User: The target is a monooxygenase from Eubacteriales.

Target sequence: MSVLLFMKMDLGVEKDNFDEVIENAFDESGVKRMLGLPTLQWKIWGTDPVKREGCGCYLFADRKAAEVYAAQAVSMLGSREGVTNVTAQIWTISEEQTRITKGPIDLPMISELQASV

Starting binder: SEAEDLLEVFIVAFEANKEAMKKNGNPGFIELSKDGSTLIITFPSKPLSKEEQIKYATKFFEKIKPSLSPEKQKEADEILEKSISFIKEQEDN

Modelled complex:
């Protein structure tokens, strides 16, 4: 059953540090890591440069996979220079309401798309 | 079961937290919402005291233990004791 993972963090407390923190946090290796995440269906990446915050909204097909990833990721991100107040929350999806309002919860896992020969 | 999965998640989070503590000394913590439906994992900007770390770990185990078998409750107790011992061995801030 798919779950929603929402992660949020504070990015740099000084202005000249913010652009660097974003570049390091949203780099190519991070994107590749997402492509290899077990049961990930998609991820939306977000920032708020005024509040100096970053977020990620992930759809996972399996709750345990989301929980294991969140447990590892919060510590990994929180230990990076300029990244503080990292939180992760895992929500059960209200599937009927989500489908009615066109939330894209029926997409295949990224790994299923990569398995084509 | 869900409680056994959450016990495994605690172990994963605690091991990941050890690596973060080696680098910057600031531990994260894990908690369940009031109704137990939402898992919340936090790496705060302010370092937690040893007492706070122990309190969060103990609260998490108190929420999941009633749903475990007696053997798994014993395993959970041992894991919590090892976690508390590790926290107490850290240098105070």
């Amino acid at each position: 059953m798919s779950v929603l993972l929402f992660m949020k963090m504070d990015l740099g407390v000084e202005k000249d540090n913010f652009d660097e923190v974003i570049e390091n946090a949203f780099d190519e290796s991070g994107v590749k890591r997402m492509l290899g995440l077990p049961t990930l269906q998609w991820k939306i990446w977000g920032t708020d440069p005024v509040k100096r915050e970053g977020c990620g909204c992930y759809l996972f097909a399996d709750r345990k996979a989301a929980e294991v990833y969140a447990a590892q990721a919060v510590s990994m991100l929180g230990s990076r220079e300029g990244v503080t107040n990292v939180t992760a929350q895992i929500w059960t999806i209200s599937e009927e309401q989500t489908r009615i309002t066109k939330g894209p919860i029926d997409l295949p896992m990224i790994s299923e798309l990569q398995a084509s020969v | 079961s869900e409680a056994e999965d959450l016990l495994e998640v605690f172990i994963v989070a605690f091991e990941a937290n050890k690596e973060a503590m080696k680098k910057n000394g600031n531990p994260g913590f894990i908690e369940l919402s009031k109704d137990g439906s939402t898992l919340i994992i936090t790496f705060p900007s302010k370092p937690l005291s040893k007492e706070e770390q122990i309190k969060y770990a103990t609260k998490f185990f108190e929420k999941i233990k009633p749903s475990l078998s007696p053997e798994k409750q014993k395993e959970a107790d041992e894991i919590l004791e090892k976690s508390i011992s590790f926290i107490k061995e850290q240098e105070d801030n």

Advisor: Every structure and every effect on binding discussed here comes from prediction, not measurement.

User: What does N24S do in the binder's first helix?

Advisor: N24 only grazes target S79. The variant scores level with the parent sequence, which stays in place. Serine keeps the same faint contact, so the two small polar residues seem interchangeable here.

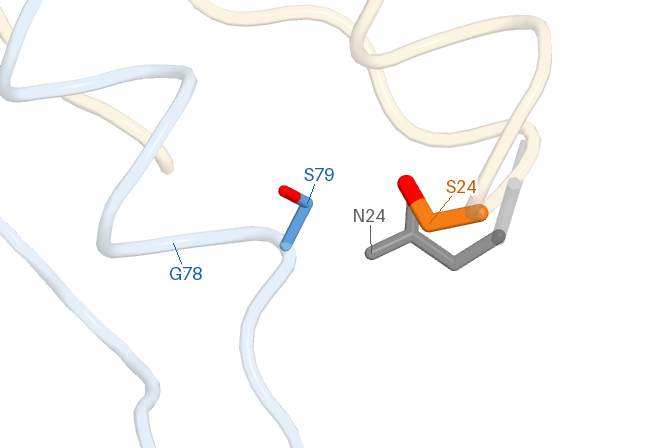
N24S near target G78 and S79, with the old side chain gray, the new one orange and target residues blue. The close-ups each come from a single predicted structure, whose polar contacts are dashed; the text counts only contacts that most of the models share.

User: And A13R, in the same helix?

Advisor: A13 rests against target A71. The swap makes no real difference and is not kept. Arginine still packs on A71, perhaps because its flexible chain lets the charged tip point away.

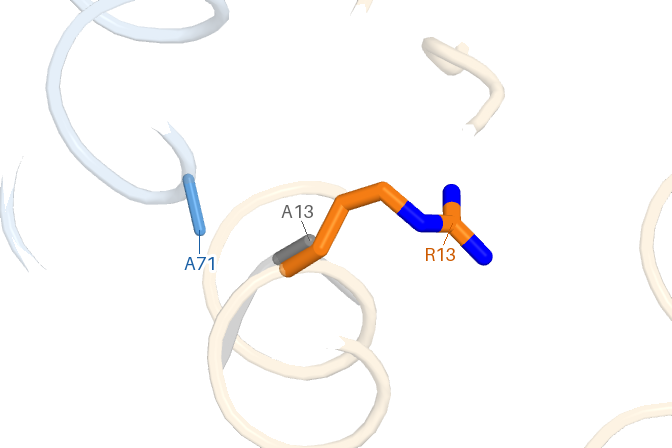
A13R beside target A71.

User: What about I41T, in the binder's second strand?

Advisor: I41 packs on A70, A71 and V74 of a target helix, while its backbone hydrogen-bonds to that of A88 in a target strand. This variant scores below the parent sequence and has no reliable predicted pose. Threonine is smaller and carries a hydroxyl, which probably suits this nonpolar patch poorly.

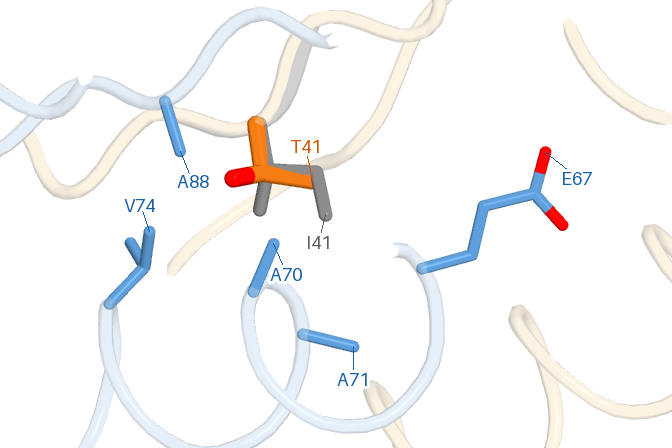
I41T with target E67, A70, A71, V74 and A88.

User: Back in the first helix, how does N17L fare?

Advisor: N17 lightly brushes target S75. Leucine scores far below the parent sequence, and the complex cannot be modelled with confidence. Losing a polar partner for the serine may matter, but so faint a contact does not explain the size of the drop.

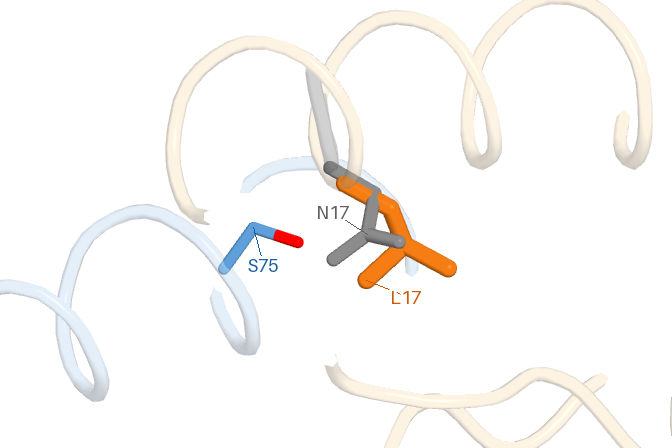
N17L, overlaid on the parent's pose, near target S75.

User: What happens with E2R/S45A?

Advisor: E2, at the start of the first helix, has no lasting contact with the target. S45, in a loop, packs on target T84 and hydrogen-bonds to N85 through both backbone and side chain. Together the swaps score above the parent sequence, and both are carried forward.

R2 forms a salt bridge with target E67 and packs on R63, despite their shared positive charge. A45 retains only the backbone bond to N85. The salt bridge is a plausible source of the gain, though this variant cannot separate the swaps.

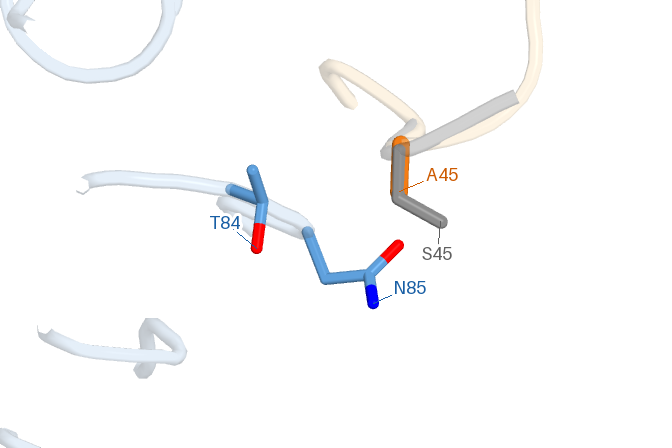
S45A beside target T84 and N85.

User: How does A13V do on that new parent?

Advisor: A13 is the helix residue lying against target A71. Valine scores below the parent sequence. It still packs on A71, but binder V12 loses target Q72, while binder T38 picks up target W91. Valine branches right next to the backbone, which may nudge the helix out of position.

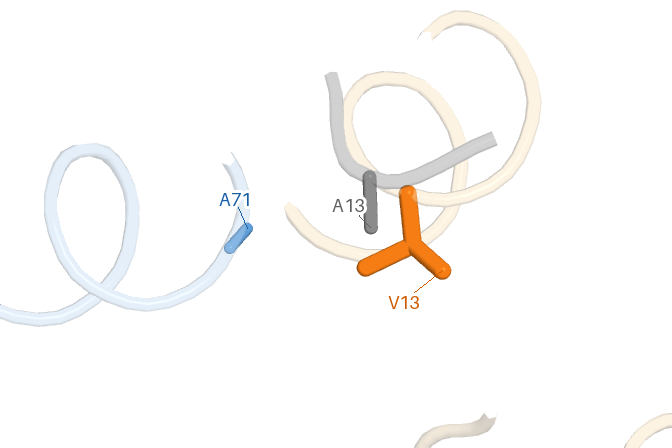
A13V beside target A71.

User: What about A16Y, a turn further along?

Advisor: A16 sits at the edge of contact with target A71, Q72 and S75. The result falls below the parent sequence. Tyrosine does pack on target Q72 and M76, but its ring may be too bulky for the gap between the helices. Added contact need not mean a better fit.

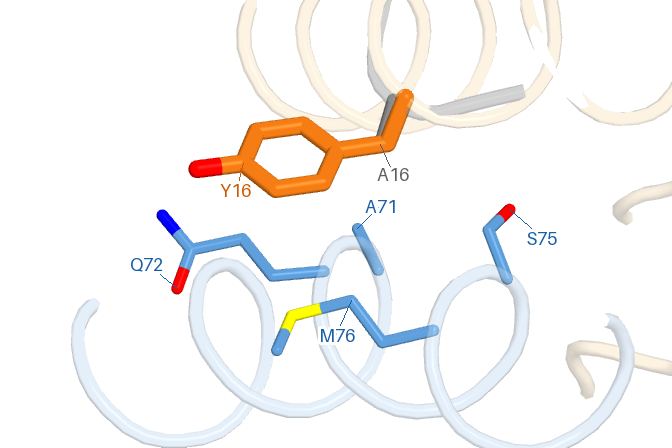
A16Y among target A71, Q72, S75 and M76.

User: And A13I?

Advisor: This again replaces the alanine against target A71, and it scores below the parent sequence. As with valine, the A71 contact survives, binder V12 leaves target Q72 and binder T38 meets target W91. Since the longer arginine is tolerated in the starting binder, branching near the backbone seems a likelier problem than size.

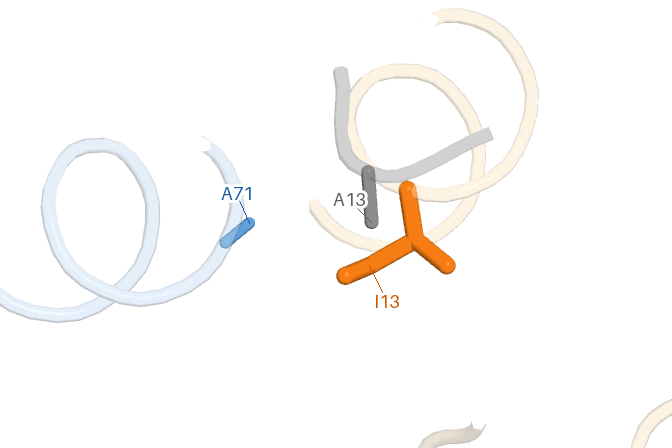
A13I beside target A71.

User: What does L6Y do?

Advisor: L6, in the first helix, makes only glancing contact with target E67. Tyrosine puts the variant below the parent sequence. It gets no better hold on E67, and neighboring binder D5 stops packing on target K64, so the ring may disturb this end of the helix.

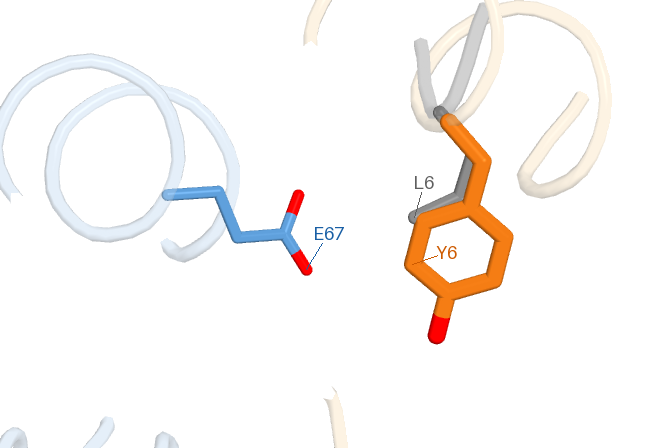
L6Y near target E67.

User: How about P27V?

Advisor: P27 lies in a binder loop with no consistent target contact. The variant scores above the parent sequence and replaces it. V27 stays off the target too, but binder V12 now packs on target V68 and binder N24 on target S79, while binder A13 eases away from target A71. Removing proline's backbone constraint may let the helix settle differently.

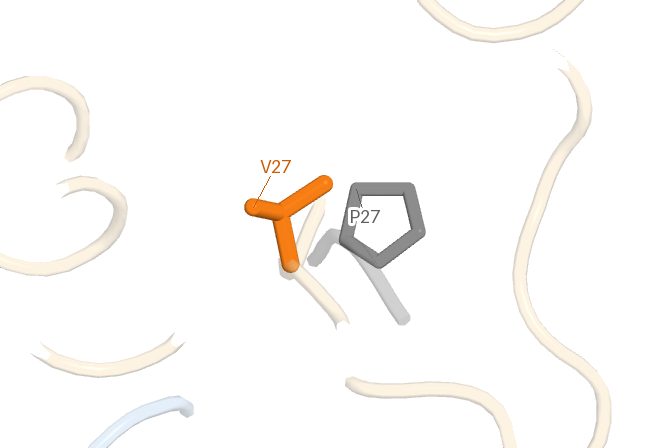
P27V, with no target residue close enough to show.

User: What comes of R2L?

Advisor: R2 holds the salt bridge to target E67 and packs on R63. With leucine, the design scores far below the parent sequence. L2 merely skims R63, the bridge is gone, and binder N24 loses its packing on target S79. The attraction to E67 apparently outweighs any repulsion from R63.

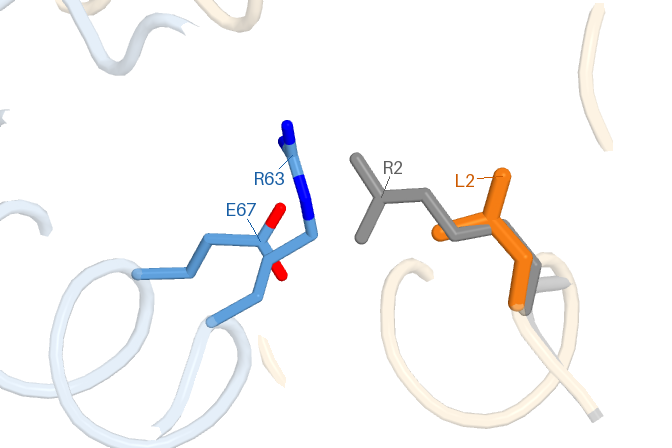
R2L with target R63 and E67.

User: And G36L?

Advisor: G36, in a loop before the binder's second strand, makes no regular contact with the target. This swap scores above the parent sequence and is carried forward.

Leucine makes no steady contact either, but its neighbors rearrange. The backbone of binder S37 hydrogen-bonds to target R63, and binder T38 bonds to the backbone of target I90, while binder L39 gives up its backbone bond to I90. Replacing flexible glycine may favor a loop shape that suits the target.

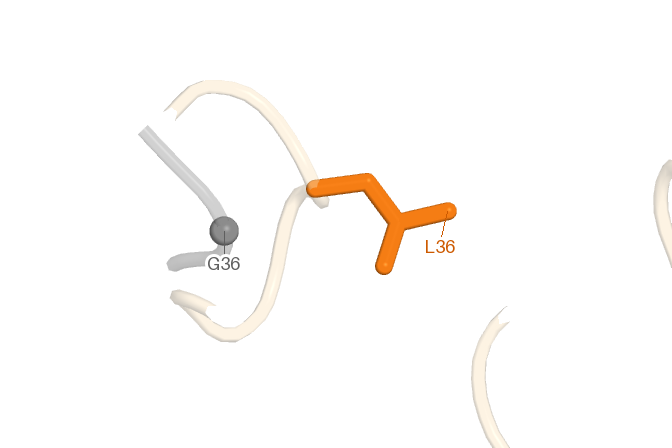
G36L, with no target residue within drawing range.

User: What about V12H/A13R?

Advisor: In the first helix, V12 packs on target V68, A71 and Q72, and A13 now just grazes A71. The pair scores far below the parent sequence.

H12 keeps V68 and hydrogen-bonds to Q72, but no longer packs on A71. R13 packs on A71 and bonds to its backbone and to target S75. Binder N24 gains a bond to target S79, while binder T38 loses its bond to target I90. The new hydrogen bonds may not make up for valine's snug nonpolar fit. A13R alone is neutral in the starting binder, which casts suspicion on histidine without isolating it.

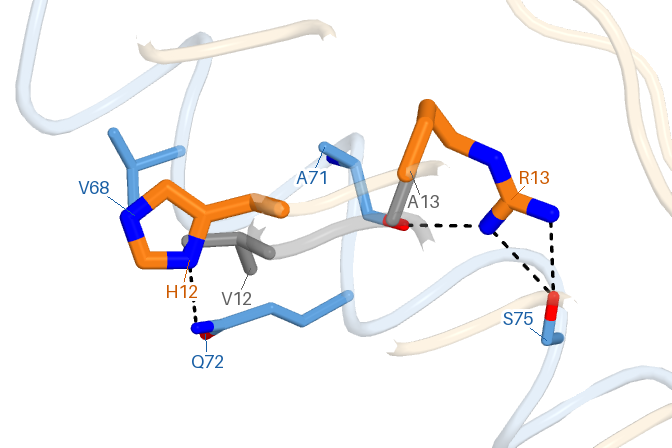
V12H/A13R with target V68, A71, Q72 and S75.

User: Does E8D change anything?

Advisor: E8, in the first helix, packs on target K64 and forms a salt bridge with it. The variant scores about even with the parent sequence and is not adopted. Aspartate preserves both interactions, suggesting that charge matters more than reach here.

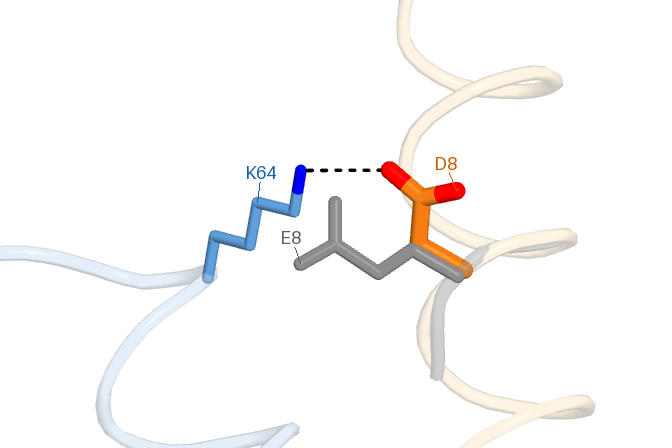
E8D beside target K64.

User: How does A20V/F43L fare?

Advisor: A20, in the first helix, barely reaches target S75 and S79. F43, in the second strand, lies across target V74, S75, G78 and S79 and pairs its backbone with V86. The combination scores below the parent sequence.

V20 packs on S75, while L43 keeps only G78 and the backbone bond. Binder N24 trades packing on S79 for a bond to the backbone of G78. Glycine leaves an open patch on the target helix that a flat ring probably covers better than leucine, although either swap could be responsible.

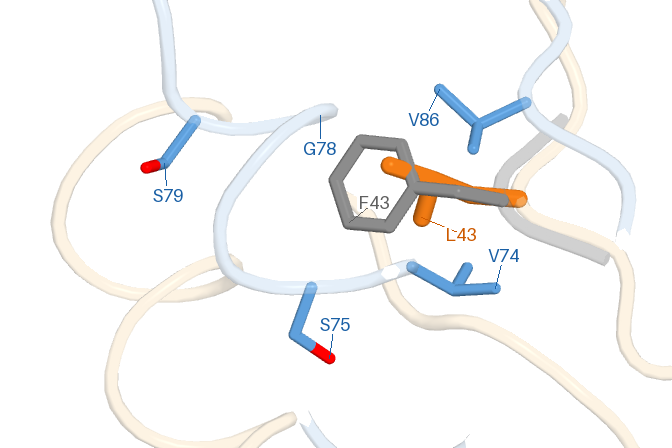
F43L with target V74, S75, G78, S79 and V86.

User: And R2A/A13V?

Advisor: R2 pairs with target E67 close to R63, and A13 lightly touches target A71. This variant lands far below the parent sequence.

A2 has no lasting target contact, and V13 packs on A71. Binder D5 loses its packing on target K64, and binder N17 loses the hydrogen bond it makes to target S75 in the parent. Binder L39 takes back the bond to target I90 from T38, which now packs on target W91, and binder N24 bonds to target S79. The missing salt bridge probably hurts, but A13V is unfavorable alone in an earlier parent, so both may contribute.

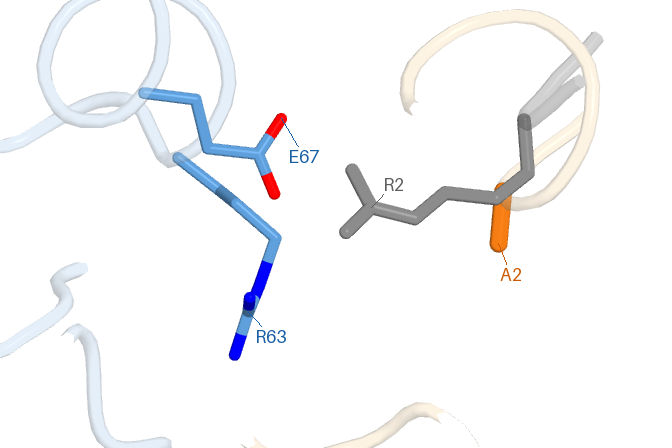
R2A with target R63 and E67.

User: What does R2L do now that the parent carries G36L?

Advisor: R2 still bridges to target E67 beside R63. Once more, leucine scores far below the parent sequence. It hardly touches R63, and the bond to target I90 passes from binder T38 back to L39. Every replacement of R2 removes the salt bridge and comes with a large drop, which supports a role for its positive charge.

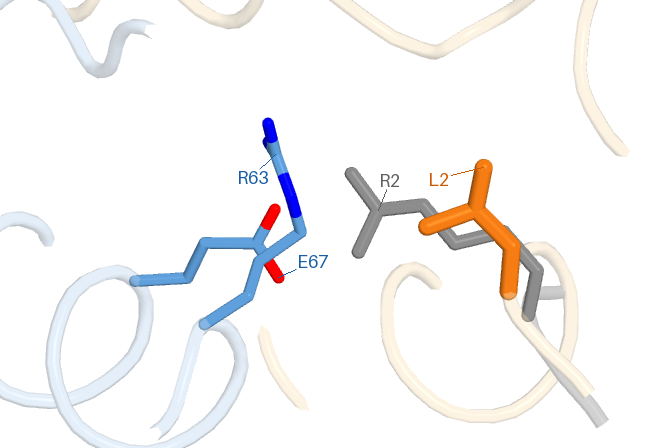
R2L near target R63 and E67.

User: Which design is best overall, and what does this target want from a binder?

Advisor: The best carries E2R/P27V/G36L/S45A. It scores far above the starting binder and has a confidently predicted interface.

Final sequence: SRAEDLLEVFIVAFEANKEAMKKNGNVGFIELSKDLSTLIITFPAKPLSKEEQIKYATKFFEKIKPSLSPEKQKEADEILEKSISFIKEQEDN

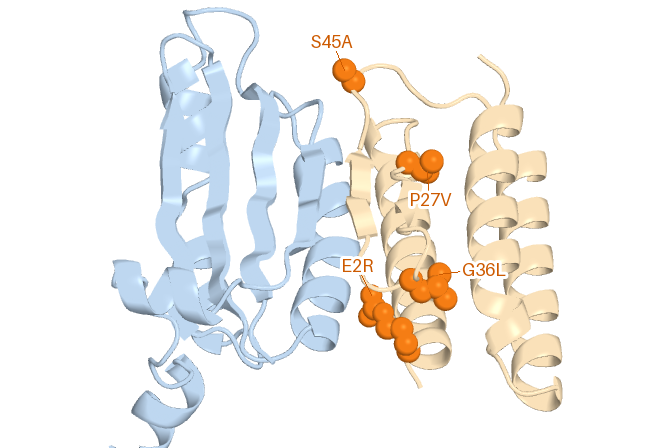
The final complex, with the target pale blue, the binder pale orange and side chains that differ from the start as orange spheres.

The predictions favor a binder strand that pairs with the target's strand at V86 and A88, with nonpolar I41 against target A70, A71 and V74, and probably aromatic F43 over target G78. Along the binder's first helix, they favor arginine at 2 for target E67, acidic residues at 5 and 8 for target K64, and compact nonpolar V9 and V12 against the target helix. Asparagine suits 17 near target S75, and either asparagine or serine suits 24. In the binder's loops, V27 and L36 are favored, apparently through indirect effects on shape.

The predictions disfavor removing the charge at binder position 2, valine or isoleucine at 13, tyrosine at 6 or 16, leucine at 17 and threonine at 41. Histidine at 12 and leucine at 43 are also suspect, though each appears only alongside another swap.